Interface mutations in a minibinder designed against a GGDEF domain-containing protein

The target was a GGDEF domain-containing protein from Burkholderiaceae, possibly represented here by a single domain.

Target sequence: GVGAVAGWPRMSCAAPRPITMMIDVDHFKAYNDHYGHPDGDAALQAVARCIQANLRRPGDLAARYGGEEFCVVLPGSDLDSANVVAETIRRAILVLNIPHARSASTALTVSIGAASGTPASSGEPRAATLTKAADAQLYRAKTSGRNRTMP

Starting binder sequence: MNFKGFSSKPALAFILFFYDYSDDEKEQKEFLKELIKLNKDISKEEVIEFLKKNSKDGKLLKEYKEEVK

Structure prediction before any mutation:
């Protein structure tokens, strides 16, 4: 219920769980095998800059989460808005037109999974729940053909 | 986690968000370790300035200062 007595945003309900996107560069191992690691590092830097350039809201956050994986947190967005941002990022990376000789698309692409953070199970650290559902969606994007956003 | 590949301010903000969202001391210590790793790329003074400006409760700032004494 709402318990606000004075000014917003003093509502007592739990804050909405933030939306997270997990982004992975498609066929990146093959990219490095073909072009070498310095070119792979340059590609990751280009992807990172592209992600950052497409986050406009105050509080939107992005970081490199793993070797070829990036994480975005959109605290003020709902899932529908996050999917629009994800598709904007995916298409912007395509527009970079980075050649990828070992990809069927002939260009470097990313796969993206977006989801709301999940409630923590007993004993589960709360911060770990921010990425769990988005990572599952990323897996679905990759297994359904890559170069796409899930859901 | 690898918080490189962006400008230093996005990495700081990302770590602060995760630290503040966490309710687990072990997990928070790991985020503090990630923050200290950024000192290779970002001065101690810049991190302190960022945390003074952006940390609401000052907890991460206190812990960071203690670790980098």
């Amino acid at each position: 219920g709402v318990g606000a007595v004075a000014g917003w945003p003093r509502m007592s309900c739990a804050a909405p769980r933030p939306i997270t996107m997990m982004i992975d560069v498609d066929h990146f191992k093959a990219y490095n095998d073909h072009y070498g690691h310095p070119d792979g590092d340059a590609a990751l830097q280009a992807v990172a800059r592209c992600i950052q350039a497409n986050l406009r809201r105050p509080g939107d956050l992005a970081a490199r989460y793993g070797g070829e994986e990036f994480c975005v947190v959109l605290p003020g967005s709902d899932l529908d808005s996050a999917n629009v941002v994800a598709e904007t990022i995916r298409r912007a990376i395509l527009v970079l037109n980075i050649p990828h000789a070992r990809s069927a698309s002939t260009a470097l692409t990313v796969s993206i999974g977006a989801a709301s953070g999940t409630p923590a199970s007993s004993g589960e650290p709360r911060a770990a729940t921010l990425t769990k559902a988005a990572d599952a969606q990323l897996y679905r994007a990759k297994t359904s053909g890559r170069n796409r956003t899930m859901p | 986690m690898n918080f490189k590949g962006f400008s230093s301010k996005p990495a700081l903000a990302f770590i602060l968000f995760f630290y503040d969202y966490s309710d687990d001391e072990k997990e928070q210590k790991e985020f503090l370790k990630e923050l200290i790793k950024l000192n290779k790329d970002i001065s101690k003074e810049e991190v302190i300035e960022f945390l003074k400006k952006n940390s609401k409760d000052g907890k991460l700032l206190k812990e960071y200062k203690e670790e980098v004494k």

All structures and changes in binding described here were computed, and none was measured.

The first mutant combined K4→Q and F17→V. Binder K4, in the N-terminal loop, only grazed target R64, whereas F17, in helix 1, packed against target P18, L61, V73 and L130. The pair was predicted to be a large loss for binding. No reliable bound structure emerged, and the starting design remained the running best. Valine probably reached too little of the hydrophobic patch that the ring had covered, although the two mutations were not separated.

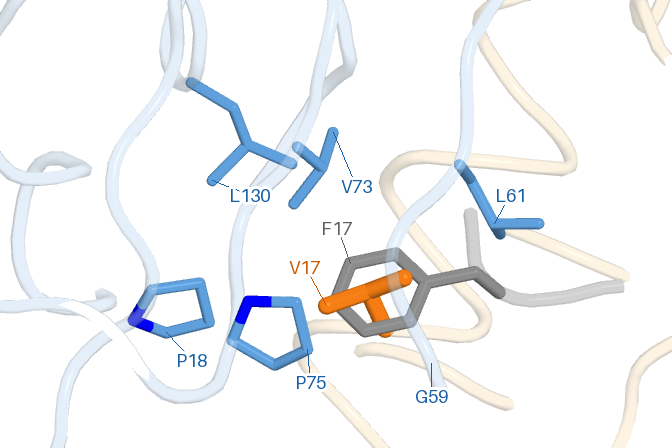
F17→V near target P18, L61, V73 and L130, with the old side chain in gray, the new one in orange and target residues in blue. Each close-up shows one of several predicted models, with close polar atoms joined by dashes; the discussion ignores those that don't recur across predictions.

The second mutant carried F18→L and Y21→H, both in helix 1. Binder F18 lay against target V73 and L130. Y21 contacted target P18, R126, A127 and L130 and made a backbone hydrogen bond to R126. With both mutations in place, predicted binding was much weaker than for the running best. The binder could not be placed with confidence, and the pair was dropped. Shrinking both aromatic residues may have left the surface around target L130 poorly covered, but either mutation could have been responsible.

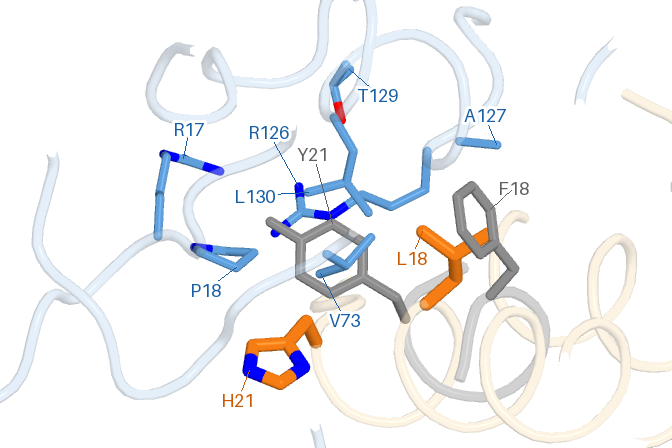
F18→L and Y21→H near target P18, V73, R126, A127 and L130.

The third mutation was P10→L, at a helix 1 position where proline touched target Q52. For this variant, computed affinity increased greatly, and it became the running best. Leucine kept the Q52 contact and also reached target L61. Elsewhere, binder K4 gained a contact with target Q45, F6 gained one with I51, and S7 formed a backbone hydrogen bond to Q52. Proline constrains the backbone and lacks an amide hydrogen, so replacing it may have let the helix and the preceding loop settle more closely onto the target.

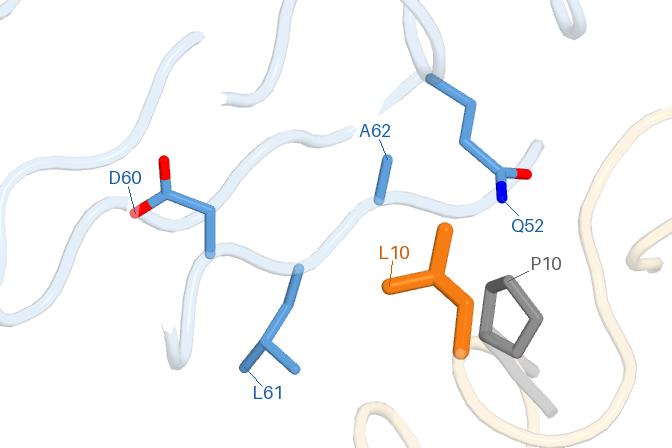
P10→L beside target Q52, D60, L61 and A62.

The fourth mutant introduced N2→Q and K4→L into the N-terminal loop. Binder N2 rested on target R64, with a hydrogen bond between their backbones, and K4 rested on target Q45. Applied to the running best, the pair strongly disfavored binding in the prediction and was discarded. Both new residues kept the old contacts, Q2 added a hydrogen bond to R64, and binder F18 reached target T131. However, binder S7 lost a hydrogen bond to target Q52, while F17 and Y21 lost target P18. These more distant losses may have outweighed the gains, though they could not be assigned to either mutation.

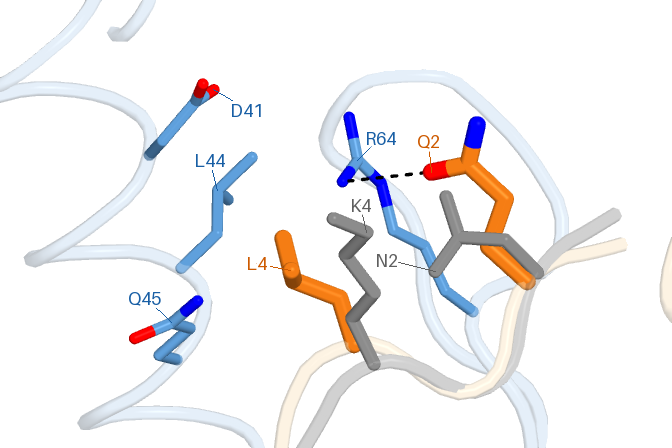
N2→Q and K4→L near target D41, L44, Q45 and R64.

The fifth mutation, L10→R, replaced the leucine lying against target Q52 and L61. Where it was made, the binder's predicted affinity slipped, so leucine was retained. Arginine hydrogen-bonded to target Q52 and the backbone of D60 and packed on Q52, L55 and A62, but it did not touch L61. The added contacts did not explain the decline. One possibility is that they failed to repay the cost of immobilizing a long, charged side chain and partly removing it from water.

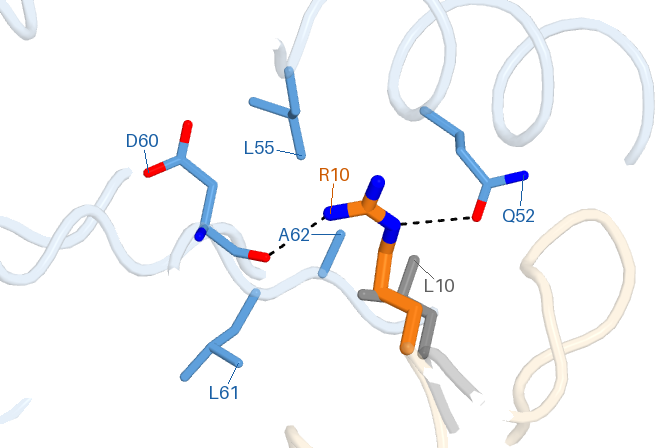
L10→R among target Q52, L55, D60, L61 and A62.

The sixth mutant combined K4→R with F18→M. Binder K4 contacted target Q45, and F18 contacted target V73 and L130. In terms of predicted binding, the pair was an improvement over the running best, and both mutations were carried forward. R4 still lay on Q45, although its positive charge was close to that of target R64. M18 kept only L130, and binder F17 lost target P18. The contacts offered no clear reason for the gain, and neither mutation could be credited alone. The result did indicate that an aromatic ring was dispensable at position 18.

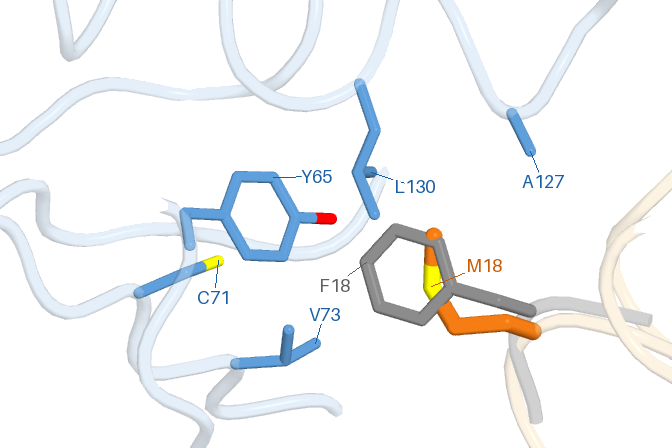
F18→M near target Y65, C71, V73, A127 and L130.

The seventh mutation was F6→Y. This binder loop residue sat in a mostly hydrophobic pocket formed by target A48, I51, Q52, A62, A63 and F70. The mutation was a large computed loss for binding and was not kept. Tyrosine still touched A48, A62, A63 and F70 but no longer I51 or Q52. The pocket appeared to fit phenylalanine closely, with neither room nor a hydrogen-bonding partner for an added hydroxyl group.

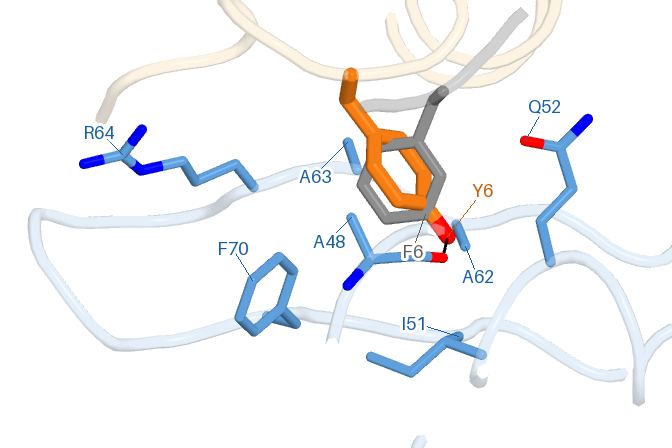
F6→Y among target A48, I51, Q52, A62, A63 and F70.

The eighth mutation, F17→L, replaced a helix 1 ring that by then lay against target L61, V73 and P75. With leucine in place, binding was predicted to be much weaker than for the running best. The model found no dependable bound arrangement, and F17 was retained. Because leucine is also hydrophobic, the patch seemed to need the size or flat shape of the ring. The same need could account for the earlier result with valine.

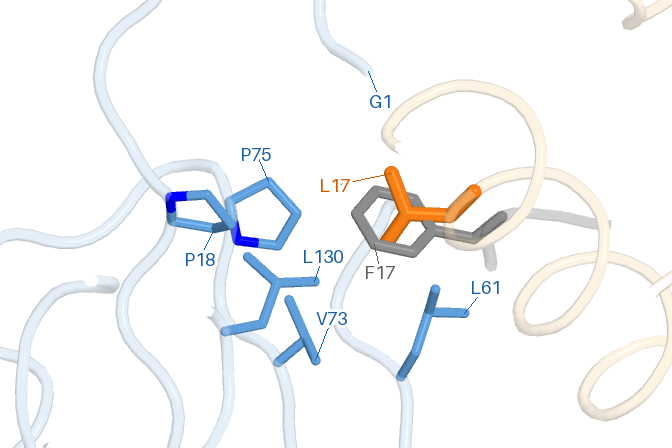
F17→L near target P18, L61, V73, P75 and L130.

The ninth mutation was Y21→S. Binder Y21 spanned target P18, R126, A127 and L130, with its backbone hydrogen bond to R126. The variant's predicted affinity decreased sharply relative to the running best. Its position on the target became uncertain, and tyrosine stayed. Serine offers a hydroxyl group but almost no packing surface, which suggested that the large ring was what mattered. The earlier mutant containing the smaller, more polar histidine was consistent with this reading.

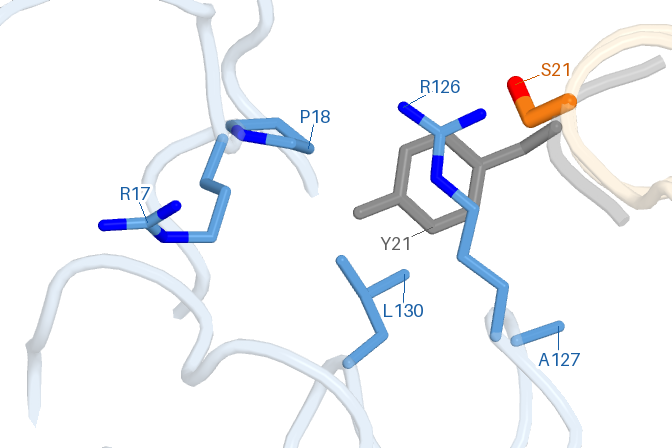
Y21→S near target P18, R126, A127 and L130, with the variant laid onto the earlier design's pose.

The tenth mutant carried R4→K and L10→E. Binder R4 touched target Q45 and lay near the like charge of R64, while L10 touched target Q52 and L61. Applied to the running best, the pair disfavored predicted binding and was set aside. K4 kept Q45 and formed a salt bridge with target D41, but E10 kept only Q52. Binder F6 lost target I51, and S7 lost its hydrogen bonds to Q52. Glutamate may have been poorly suited to a site beside hydrophobic L61 and acidic D60 of the target, although the return to lysine could also have contributed.

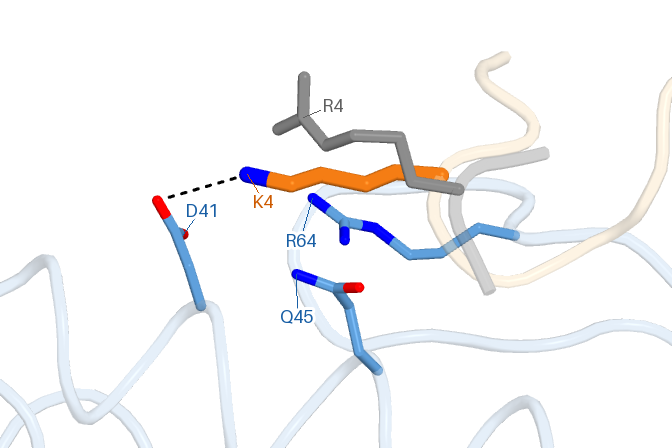
R4→K near target D41, Q45 and R64.

The eleventh mutation was F14→L, in helix 1, where the ring covered target L61, A62, A63, Y65 and C71. Where this substitution was made, computed affinity fell steeply. No trustworthy complex was obtained, and F14 was kept. The ring lay across a largely nonpolar surface, mostly on the target's strands, that leucine was probably too small to cover.

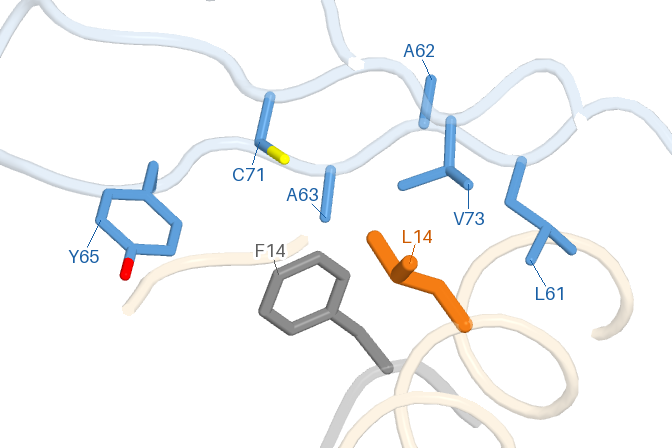
F14→L near target L61, A62, A63, Y65, C71 and V73.

The twelfth mutant combined two loop mutations, F3→L and D24→I. Binder F3 contacted target A63, and D24, between helices 1 and 2, contacted target P125. In terms of predicted binding, the pair was a large step backward from the running best. The binding mode could not be established, and both mutations were dropped. The modest original contacts did not explain so large an effect. Loss of the ring or a change in loop shape from the branched isoleucine were both possible causes.

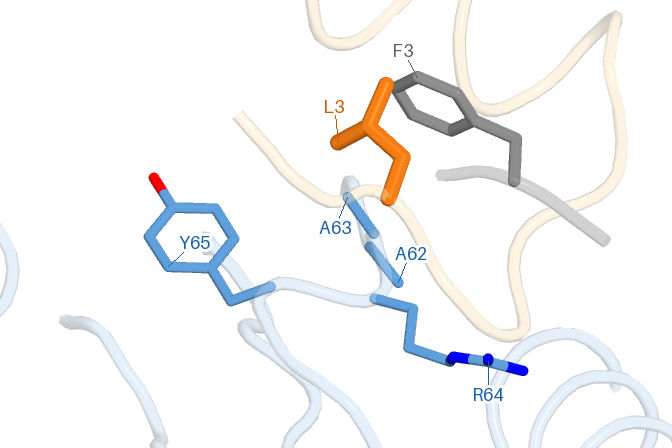
F3→L near target A62, A63, R64 and Y65, with the variant laid onto the earlier design's pose.

The thirteenth mutant introduced R4→Y and F14→G. Binder R4 lay on target Q45 near R64, and F14 lay on target L61, A62, A63, Y65 and C71. The combination was predicted to be a severe loss for binding. It yielded no credible placement on the target and was discarded. Glycine removes the side chain entirely and tends to destabilize helices. Given the result with leucine at position 14, it could well have been sufficient, so little could be concluded about tyrosine at position 4.

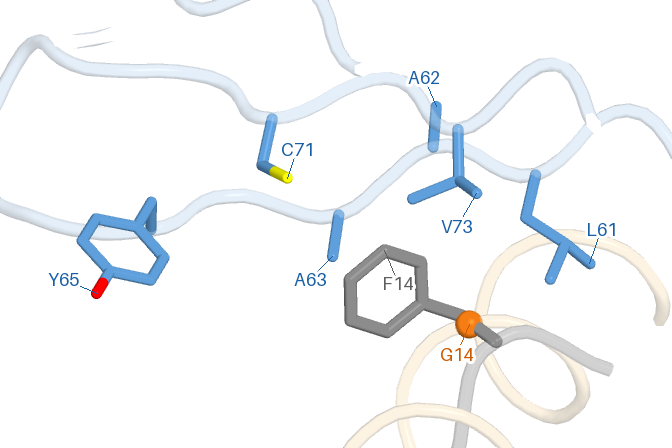
F14→G near target L61, A62, A63, Y65, C71 and V73.

The fourteenth mutation was N2→W. Binder N2 packed on target R64, and their backbones were hydrogen-bonded. With tryptophan in place, modelled binding was weaker than for the running best, which remained unchanged. The backbone bond survived, but the packing on R64 was lost, as was the contact between binder F14 and target Y65. The bulky ring apparently found no surface to rest on and may have disturbed the neighboring fit.

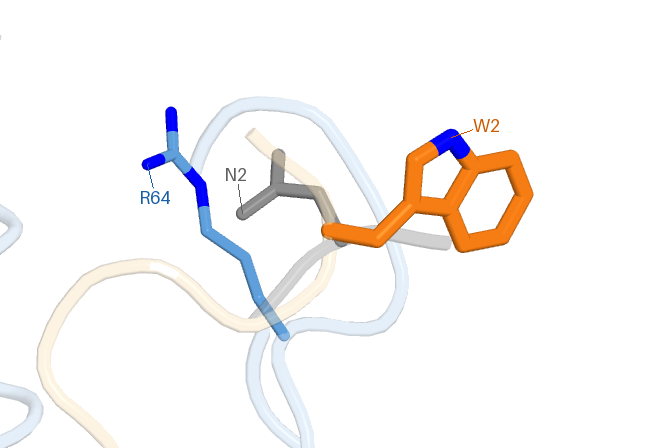
N2→W beside target R64.

The fifteenth mutant carried E27→I and F31→W in helix 2. Binder E27 contacted target P125 and A127 and hydrogen-bonded to the backbone of A127 and A128, while F31 rested on A127. This variant's computed affinity decreased greatly relative to the running best, and it was not carried forward. The binder shifted, and neither new residue held a stable contact with the target. Binder R4, F14 and D24 also lost target Q45, Y65 and P125, respectively. Glutamate is well suited to accepting hydrogen bonds from exposed amides at the start of a target helix, which isoleucine's side chain cannot do. That loss was a plausible cause, as was crowding by tryptophan.

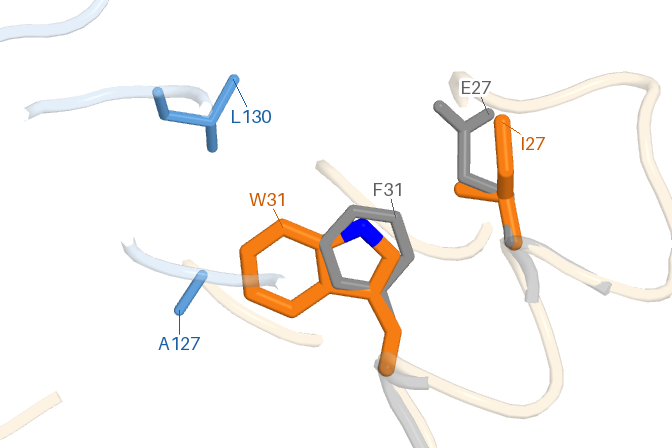
E27→I and F31→W near target A127 and L130, with the old binder laid onto the new pose.

The sixteenth mutation, L10→N, again replaced the leucine touching target Q52 and L61. Applied to the running best, it favored binding in the prediction and was adopted. Asparagine gave up L61, kept Q52 and hydrogen-bonded to the backbone of target A62. Binder F14 gained target V73, and F17 regained target P18. A short, neutral amide could apparently satisfy the target backbone without the costs suspected for the longer, charged arginine and glutamate.

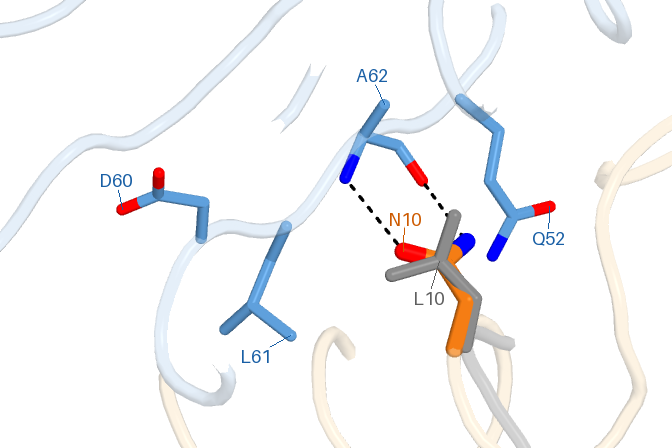
L10→N beside target Q52, D60, L61 and A62.

The seventeenth mutation was F6→L, in the pocket lined by target A48, I51, Q52, A62, A63 and F70. Where it was made, predicted affinity dropped markedly, and phenylalanine was retained. Leucine touched A48, Q52 and A62 but missed I51, A63 and F70. Binder S7 also lost its hydrogen bonds to target Q52, and N10 lost its packing there. Together with the tyrosine result, this suggested a pocket selective for both size and polarity, whose filling helped position the neighboring binder residues.

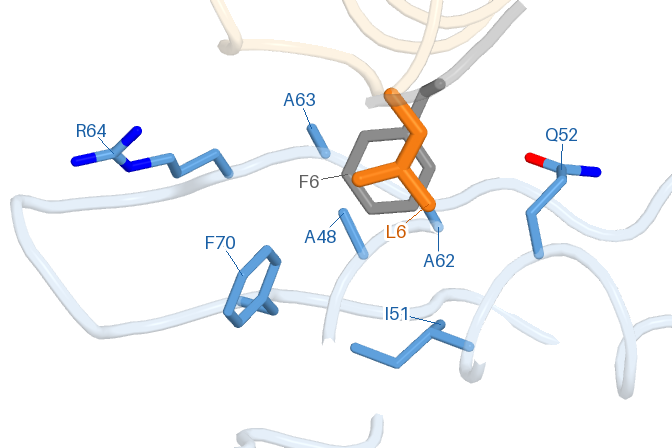
F6→L among target A48, I51, Q52, A62, A63 and F70.

The best design overall was the sixteenth mutant, which differed from the start by K4→R, P10→N and F18→M. It was predicted to bind much more strongly than the starting design, and its interface was modelled with confidence.

Final binder sequence: MNFRGFSSKNALAFILFMYDYSDDEKEQKEFLKELIKLNKDISKEEVIEFLKKNSKDGKLLKEYKEEVK

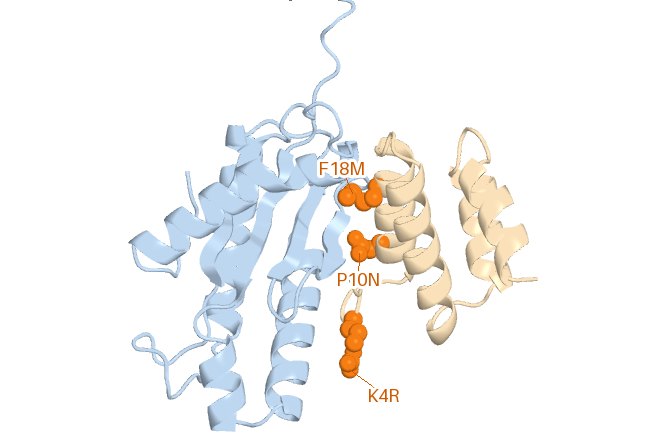
The final complex, with the target in pale blue, the binder in pale orange and the side chains that differ from the start as orange spheres.

For this target, the predictions favored an interface carried by aromatic binder residues. Phenylalanine was preferred at position 6, in the pocket around target A48, I51 and F70, at position 14, over target L61 to A63 and C71, and at position 17, against target P18, L61, V73 and P75. Tyrosine was preferred at position 21, against target R126, A127 and L130. Smaller side chains at any of these positions were strongly disfavored, as was an added hydroxyl at position 6.

At position 10, the predictions favored an uncharged side chain of moderate size, above all asparagine bonded to the backbone of target A62, and argued against proline, arginine and probably glutamate. They also supported keeping N2 against target R64 rather than a bulky tryptophan, and preserving the hydrogen bonds from S7 to target Q52. R4 and M18 were favored as a pair, while the case for keeping F3, D24, E27 and F31 rested only on double mutants. Extra hydrogen bonds or a salt bridge did not ensure better predicted binding, particularly when packing was lost elsewhere.